# Nanobody mutants against a Rhodothermus DUF4359 protein

The target was a DUF4359 domain-containing protein from Rhodothermus, possibly a single domain of it.

Target sequence: MRIGLVLLLTVAGVLYLYNPKPRAFEEYVRNRAAEHLQQELGSSAVGRAFADAGADLAAVLARKAARRDNYYLWSIYTVDPDGDDGEKDYWRFLGIGGQFFLIERPVR

Starting nanobody, numbered sequentially along the chain: DVQLQESGGGLVQAGGSLRLSCAASGSIHSLLITGWWRQAPGKEREFVARIVGEDATKLADSVKGRFTISIDSAENTLALQMNRLKPEDTAVYYCFAWNFGLYWGQGTQVTVSS

Here is the predicted structure of the unmutated complex.
């Protein structure tokens, strides 16, 4: 019983500390874009094209494209670039343990 | 899925201008990164210009001062204005977009004669 409680509290503490913040999400988005392009074009070409894109992506995401719902041990990041009420034209990511996983994508 | 279609390519004399357009099947504002790459015969694909969001632009050094990239919200298109064209600008020009998926157009030929 005491060992199980200690393990539970330890896991919760680690998840709390590794609940990724908006800056980590911005880096994730930049890295995913660069990774996709590198697979098609090679890393040198992408490096020249996107050397300073990280700051621009961070600004776009911070300004209006992304929203964080913080659940203490994890977060949900919603990307809705045009902010329209319509619909399922957004992406959602689970941020947990310092990592991001796509959990919902646009339907149309 | 986003579909991209280029238009506006053609044959032009050196020193001339062309304007390329890239039509998107969905809202162009839902695309986080948009831009242009080009491929000359026998060469690898080369970066030309990109926009992050709506106004954060970058151009390749070889085209700075001659090319301008912009988004036309009314037409829902990405545009590339190419001025003072040189024979070295001869290539197939590709529109690209990224919104957690990567999308390419079919390409449009630009030929600059001496």
């Amino acid at each position: 019983m005491r060992i199980g409680l200690v393990l539970l509290l330890t896991v919760a503490g680690v998840l709390y500390l590794y609940n990724p913040k908006p800056r980590a999400f911005e880096e994730y988005v930049r890295n995913r874009a660069a990774e996709h392009l590198q697979q098609e074009l090679g890393s040198s070409a992408v490096g020249r094209a996107f050397a300073d894109a990280g700051a621009d992506l961070a600004a776009v995401l911070a300004r209006k494209a992304a929203r964080r719902d913080n659940y203490y041990l994890w977060s949900i990041y919603t990307v809705d670039p045009d902010g329209d009420d319509g619909e399922k034209d957004y992406w959602r990511f689970l941020g947990i343990g310092g990592q991001f996983f796509l959990i919902e994508r646009p339907v149309r | 899925d986003v579909q991209l279609q280029e238009s506006g390519g053609g044959l032009v004399q050196a020193g001339g201008s062309l304007r390329l357009s890239c039509a998107a099947s969905g809202s162009i504002h839902s695309l986080l990164i948009t831009g242009w790459w080009r491929q000359a015969p026998g060469k690898e694909r080369e970066f030309v210009a990109r926009i992050v969001g709506e106004d954060a632009t970058k151009l390749a050094d070889s085209v700075k001062g001659r090319f301008t990239i912009s988004i036309d919200s009314a037409e829902n298109t990405l545009a590339l204005q190419m001025n003072r064209l040189k024979p070295e600008d001869t290539a197939v020009y590709y529109c690209f977009a990224w919104n957690f998926g990567l999308y390419w157009g079919q390409g449009t030929q630009v030929t600059v004669s001496s």

Binding was never measured, and every structure and effect described here came from computational prediction.

## The CDRs along the target's helices

The first mutant combined p.Gly53Met in CDR2 with p.Trp98Leu in CDR3. Gly53 had only grazed the target's Val60, while Trp98 lay against the target's helical Val29, Arg32, Ala33 and His36 and hydrogen-bonded to His36. The mutant was predicted to bind far worse than the starting design, and it could not be placed reliably on the target. Leucine has neither the broad ring nor the hydrogen-bond donor of tryptophan, a plausible cause, although Met53 may have contributed.

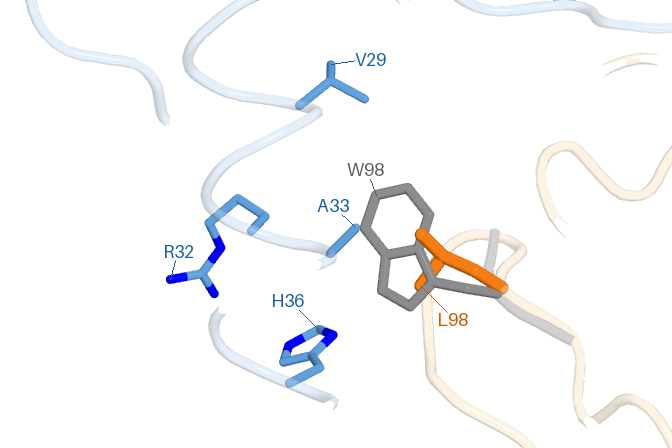
The nanobody's p.Trp98Leu, laid onto the earlier pose by target Val29, Arg32, Ala33 and His36, with the old side chain gray, the new one orange and target residues blue. Throughout, dashed lines are the polar contacts of just the one model drawn; a bond that most other predictions lack is treated as absent in the text.

Next came p.Ile33Tyr in CDR1 with p.Gly53Tyr. Ile33 had rested on the target's Phe50 and Leu57, and Gly53 was again the residue near target Val60. The pair was a predicted loss. Tyr33 met the target's Leu37, Phe50 and Ala53, while Tyr53 reached its Val60, Lys64 and Pro81, hydrogen-bonding to the Pro81 backbone. Despite other gains, including a salt bridge from nanobody Asp55 to target Lys64, the nanobody's Arg45 and Phe96 lost hold of target Leu41 and Leu37, respectively. The bulky rings may have shifted the fit.

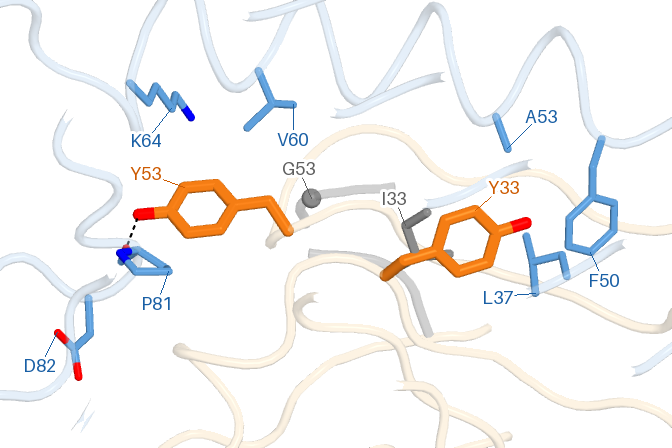
Mutations p.Ile33Tyr and p.Gly53Tyr among target Leu37, Phe50, Ala53, Val60, Lys64 and Pro81.

Another mutant paired p.Val52Ile in CDR2 with p.Phe100Tyr in CDR3. Val52 had sat on the target's helical Asp56 and Leu57, and Phe100 in a hydrophobic patch formed by target Val29 and the strand residues Val79, Trp91 and Phe93. These mutations were predicted to diminish binding greatly, and no dependable binding geometry emerged. Either the added carbon or the added hydroxyl could have crowded a close fit.

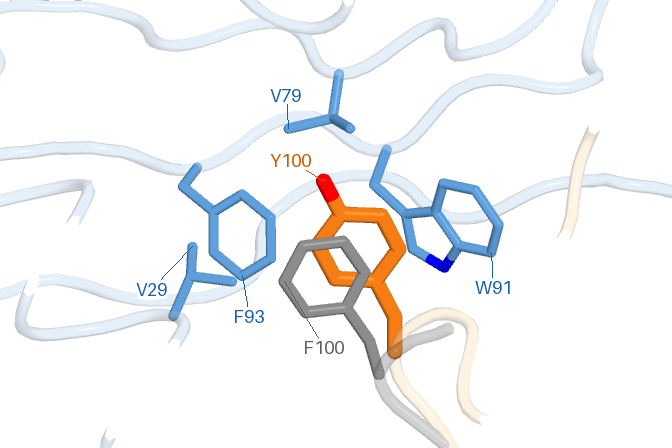
Mutation p.Phe100Tyr, laid onto the earlier pose, with target Val29, Val79, Trp91 and Phe93.

In CDR3, p.Gly101Ala was tried with p.Leu102Arg. Gly101 had brushed the target's His36, and Leu102 had covered its His36, Leu37 and Glu40. This mutant scored far below the running best. Arg102 kept only the Glu40 contact, without forming a salt bridge, and Ala101 lay at the fringe of target Arg105. Lost hydrophobic cover or a loop that needed glycine's flexibility could each explain the result.

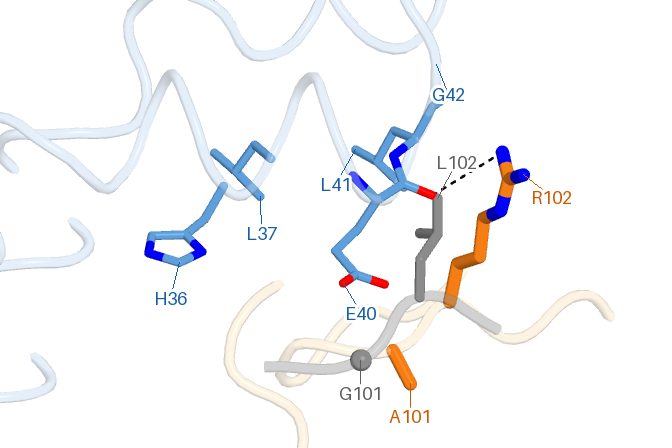
Mutations p.Leu102Arg and p.Gly101Ala beside target His36, Leu37, Glu40 and Leu41.

On its own, p.Val52Lys replaced the valine that touched target Asp56 and Leu57. The result was a large predicted loss, with the nanobody's position left uncertain. Although lysine could in principle pair with Asp56, a long charged chain probably suited the space beside Leu57 poorly.

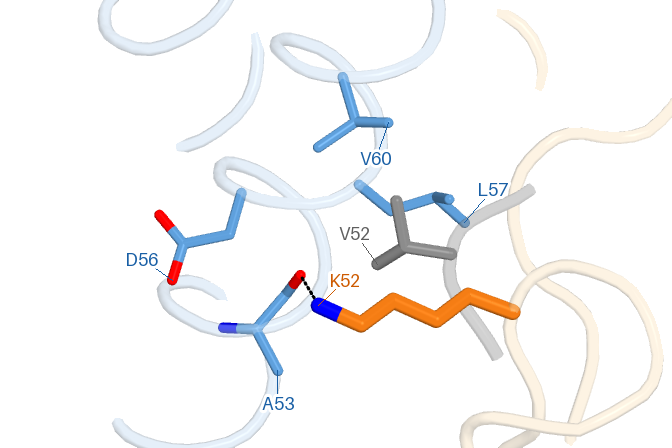
Mutation p.Val52Lys near target Ala53, Asp56, Leu57 and Val60.

## CDR2 and CDR3 near the target's Arg63 and Trp91

Mutation p.Asp55Ser removed a CDR2 charge that had been in marginal contact with the target's Arg63. Predicted binding was essentially unchanged, so the starting design remained the running best. Ser55 had no lasting partner. Elsewhere, nanobody His29 picked up target Asp82, and nanobody Ile33 left target Leu57. The aspartate had apparently contributed little.

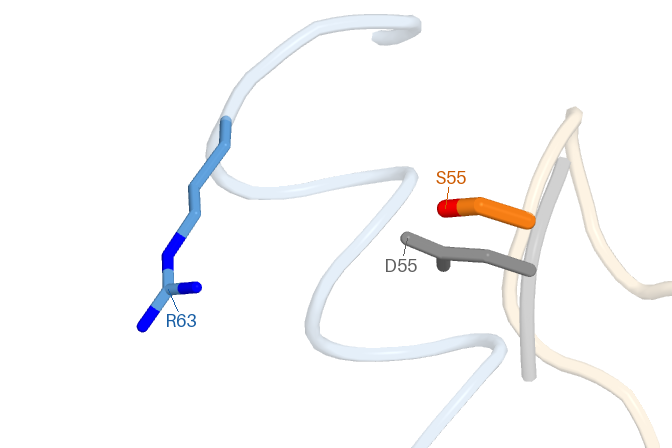
Mutation p.Asp55Ser with target Arg63.

In CDR3, p.Asn99Ala shortened a residue that leaned on the target's Trp91. This mutant was predicted to bind better and became the running best. Ala99 kept the Trp91 contact, while nanobody His29 gained target Asp82 and nanobody Lys58 hydrogen-bonded to the backbone of target Arg48. The nanobody's Ile33 withdrew from target Phe50 and Leu57, and its Arg45 from target Leu41. A smaller side chain may have settled more easily against the tryptophan, though this mixed exchange of contacts did not clearly explain the gain.

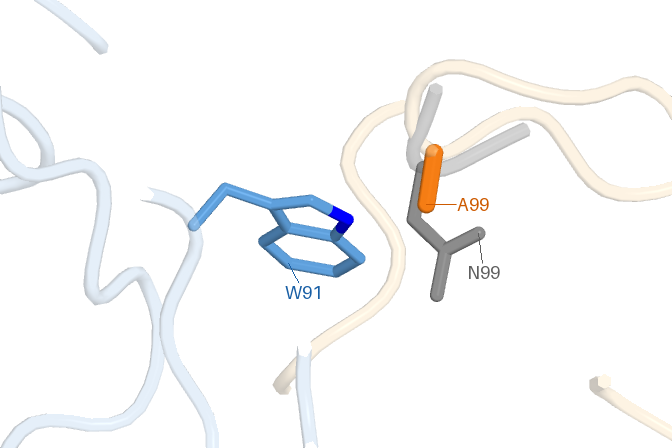
Mutation p.Asn99Ala against target Trp91.

## CDR1 and CDR3 at the target's strands and loops

With Ala99 carried forward, p.Leu32Thr altered a CDR1 residue that now nestled among the target's Leu57, Val79 and Pro81. The mutant was a far poorer predicted binder and had no trustworthy placement. Threonine is shorter and partly polar, so it probably could not fill this nonpolar space between helix, strand and loop.

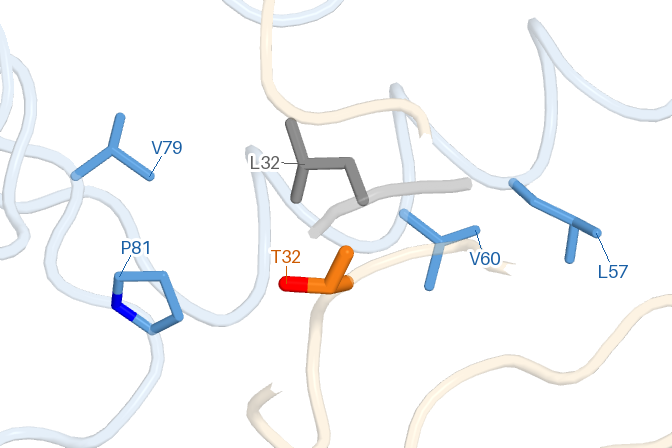
Mutation p.Leu32Thr with target Leu57, Val60, Val79 and Pro81.

Mutation p.Phe100Tyr then returned alone, at the ring that contacted target Val29, Val79, Trp91 and Phe93. It was predicted to diminish binding sharply, and the modelled complex was again unreliable. A single hydroxyl was therefore enough, presumably because the patch offered it too little room or no polar partner. The earlier pairing could thus say little about Ile52.

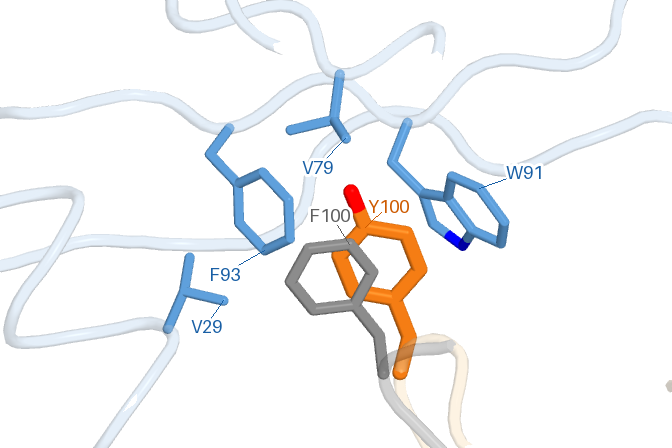
Mutation p.Phe100Tyr, overlaid on the earlier pose, among target Val29, Val79, Trp91 and Phe93.

The following mutant joined p.Ser30Asp in CDR1 to p.Lys58Tyr in CDR2. Ser30 had skimmed the target's Pro81, Asp82, Asp89 and Trp91, and Lys58 had hydrogen-bonded to the backbone of target Arg48. Together they scored below the running best. Asp30 formed a salt bridge with target Arg108 but came close to the like charges of target Asp80 and Asp82. Tyr58 rested on target Ala49 without the hydrogen bond. Repulsion from the acidic loop, the lost bond or both may have outweighed the new bridge.

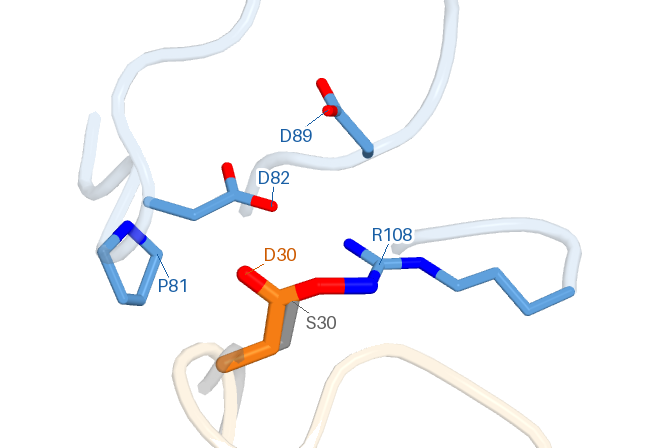
Mutation p.Ser30Asp near target Pro81, Asp82, Asp89 and Arg108.

With p.Phe100Ile, a branched aliphatic chain replaced the ring lying on target Val29, Val79, Trp91 and Phe93. A large predicted loss followed, and no convincing complex was found. Hydrophobicity alone seemed insufficient, perhaps because the target's aromatic residues needed a flat ring of phenylalanine's reach.

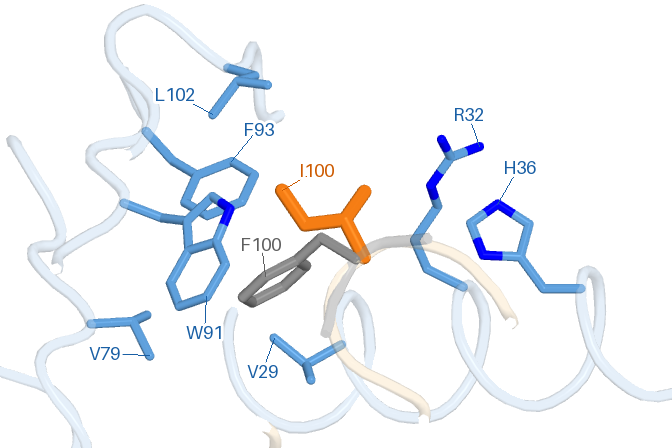
Mutation p.Phe100Ile, laid onto the earlier pose, with target residues including Val29, Val79, Trp91 and Phe93.

Mutations p.Ser30Met and p.Ala99Ser were made together. Ser30 had been only loosely in touch with target Pro81, Asp82, Asp89 and Trp91, while Ala99 sat on that same Trp91. The combination was predicted to boost binding, and both mutations passed into the running best. Met30 made firm contact with the residues that serine had merely skimmed, and Ser99 stayed on Trp91. A long, uncharged chain plausibly covered the proline and tryptophan without repelling the aspartates, but neither mutation was tested alone.

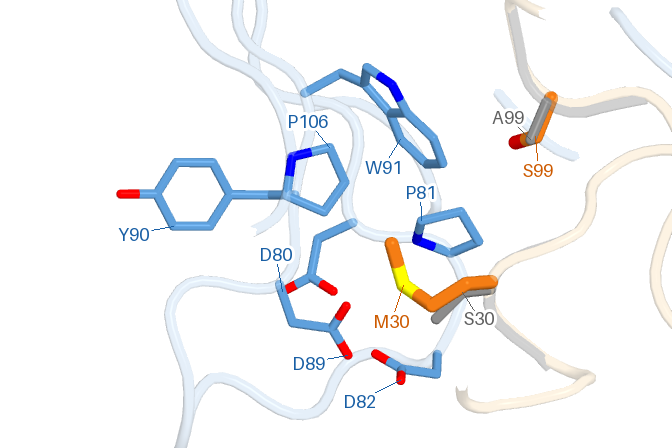
Mutations p.Ser30Met and p.Ala99Ser by target Pro81, Asp82, Asp89 and Trp91.

On this background, p.Phe100Lys put a charge where the ring still met target Val29, Val79, Trp91 and Phe93. The mutant was predicted to bind much worse, and its position on the target was unresolved. Lysine would lose the aromatic contact and be costly to bury, consistent with the apparent need for a nonpolar ring seen with tyrosine and isoleucine.

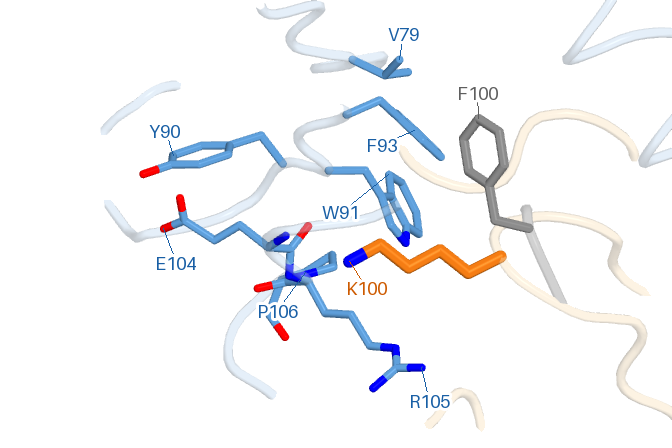
Mutation p.Phe100Lys, laid onto the earlier pose, near target Val79, Tyr90, Trp91 and Phe93.

The reversion p.Met30Ser was coupled with p.Leu102Ala. Met30 had spanned target Pro81, Asp82, Asp89 and Trp91, and Leu102 by now touched only target Glu40. This was a poorer predicted binder than the running best. Ser30 retained just Asp89. Ala102 still reached Glu40, but the nanobody's framework Arg45 lost its salt bridge to that glutamate, and its Trp104 no longer pressed against it. Both sites appeared to have loosened, so the loss could not be assigned to one.

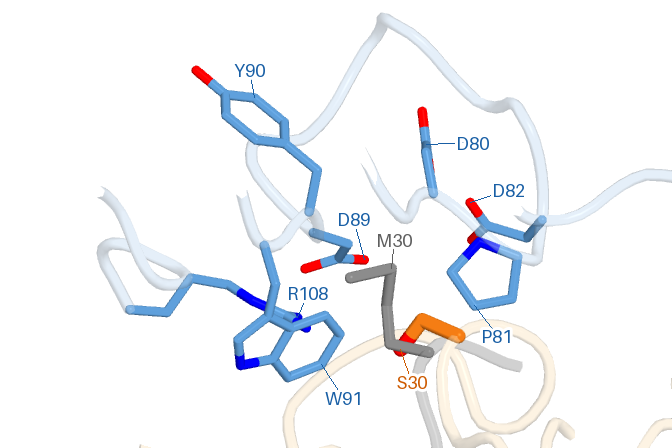
Mutation p.Met30Ser with target residues including Pro81, Asp82, Asp89 and Trp91.

## CDR2 and CDR3 on the helices and the Phe50 loop

Mutation p.Val52Trp enlarged the valine then seated on target Ala53, Asp56 and Leu57. It scored far below the running best. Trp52 kept those partners and added target Val60, and the nanobody's Leu32 and Ile33 also gained contacts. However, nanobody Met30 lost target Asp82, framework Trp37 lost target Ala45, and framework Arg45 lost its salt bridge to target Glu40. The large ring may have levered the nanobody out of position. Taken with the lysine result, this suggested a site suited to a compact side chain.

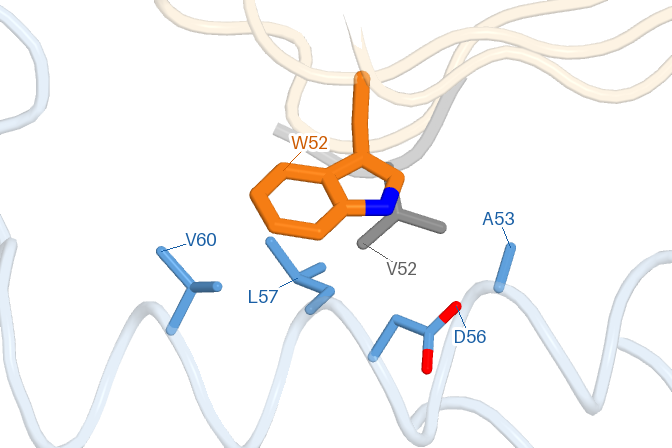
Mutation p.Val52Trp against target Ala53, Asp56, Leu57 and Val60.

In CDR3, p.Phe96Lys accompanied p.Phe100Lys. Phe96 had lain against the target's loop residue Phe50, and Phe100 against its Val29, Val79, Trp91 and Phe93. The predicted loss was large, with no credible arrangement of the chains. Since Lys100 had done as much alone, the effect of Lys96 remained unknown.

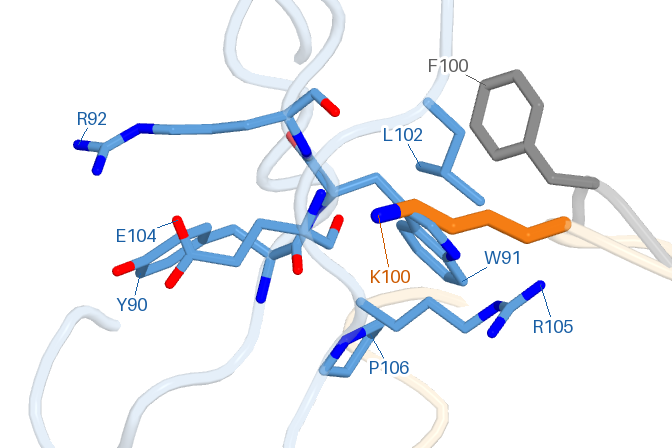
Mutation p.Phe100Lys, laid onto the earlier pose, with target residues including Tyr90, Trp91, Glu104 and Arg105.

Mutation p.Trp98Ala removed the ring that covered target Val29, Arg32, Ala33 and His36 and hydrogen-bonded to His36. The mutant was predicted to bind far worse and could not be docked with any certainty. This isolated the importance of Trp98 and agreed with the leucine mutant: smaller aliphatic residues probably could not replace its surface and hydrogen bond.

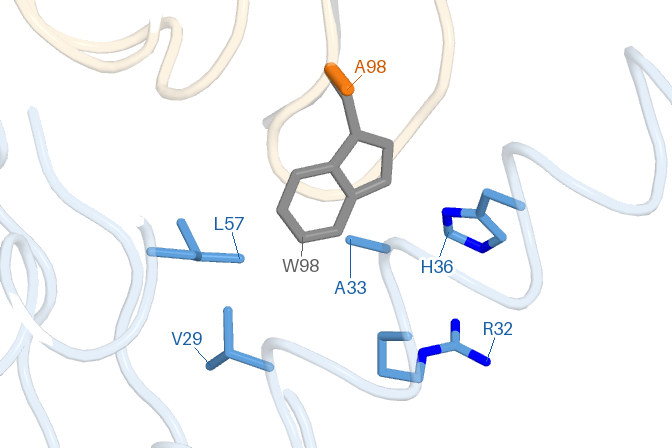
Mutation p.Trp98Ala, laid onto the earlier pose, by target Val29, Arg32, Ala33 and His36.

## What the target wants from a binder

The best design overall differed from the start by p.Ser30Met and p.Asn99Ser, the latter reached by way of alanine. It was a better predicted binder than the start, with a confidently modelled interface.

Final nanobody: DVQLQESGGGLVQAGGSLRLSCAASGSIHMLLITGWWRQAPGKEREFVARIVGEDATKLADSVKGRFTISIDSAENTLALQMNRLKPEDTAVYYCFAWSFGLYWGQGTQVTVSS

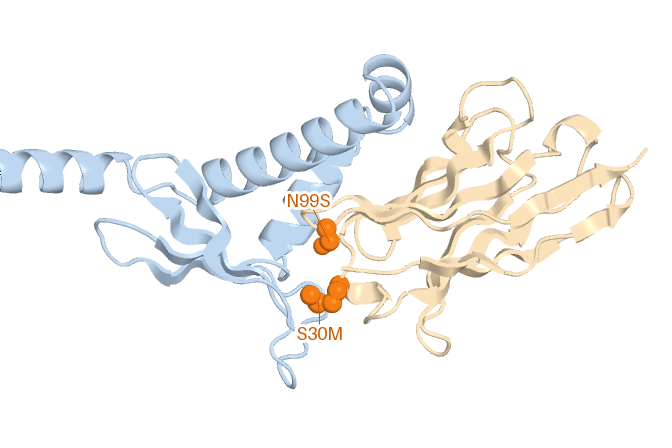
The whole final complex, with the target pale blue, the nanobody pale orange and the side chains that differ from the start as orange spheres.

The predictions favored an interface anchored by aromatic residues in CDR3. The nanobody needed tryptophan at position 98, against the target's Val29 to His36 helix, and phenylalanine at 100, on the target's Val29, Val79, Trp91 and Phe93. They also favored leucine at 32, by target Leu57 and Pro81, and compact valine at 52, on target Ala53, Asp56 and Leu57.

Around that core, the predictions preferred a small residue at nanobody position 99 and, less certainly, methionine at 30 and leucine at 102. Aspartate at 55 appeared dispensable. The framework's Trp37, Arg45, Phe47 and Trp104 met the target between Glu40 and Ala49, and nanobody Arg50 formed a salt bridge with target Asp52, but none of these was mutated.

The predictions argued against shrinking the nanobody's Trp98, putting a hydroxyl, a charge or an aliphatic chain at 100, placing a short polar residue at 32, or using a long or bulky one at 52. Paired mutations gave weaker warnings against negative charge beside the target's Asp80 and Asp82 and against tyrosines at nanobody positions 33 and 53. New contacts from large side chains were no guarantee of a predicted gain when the framework's contacts slipped in exchange.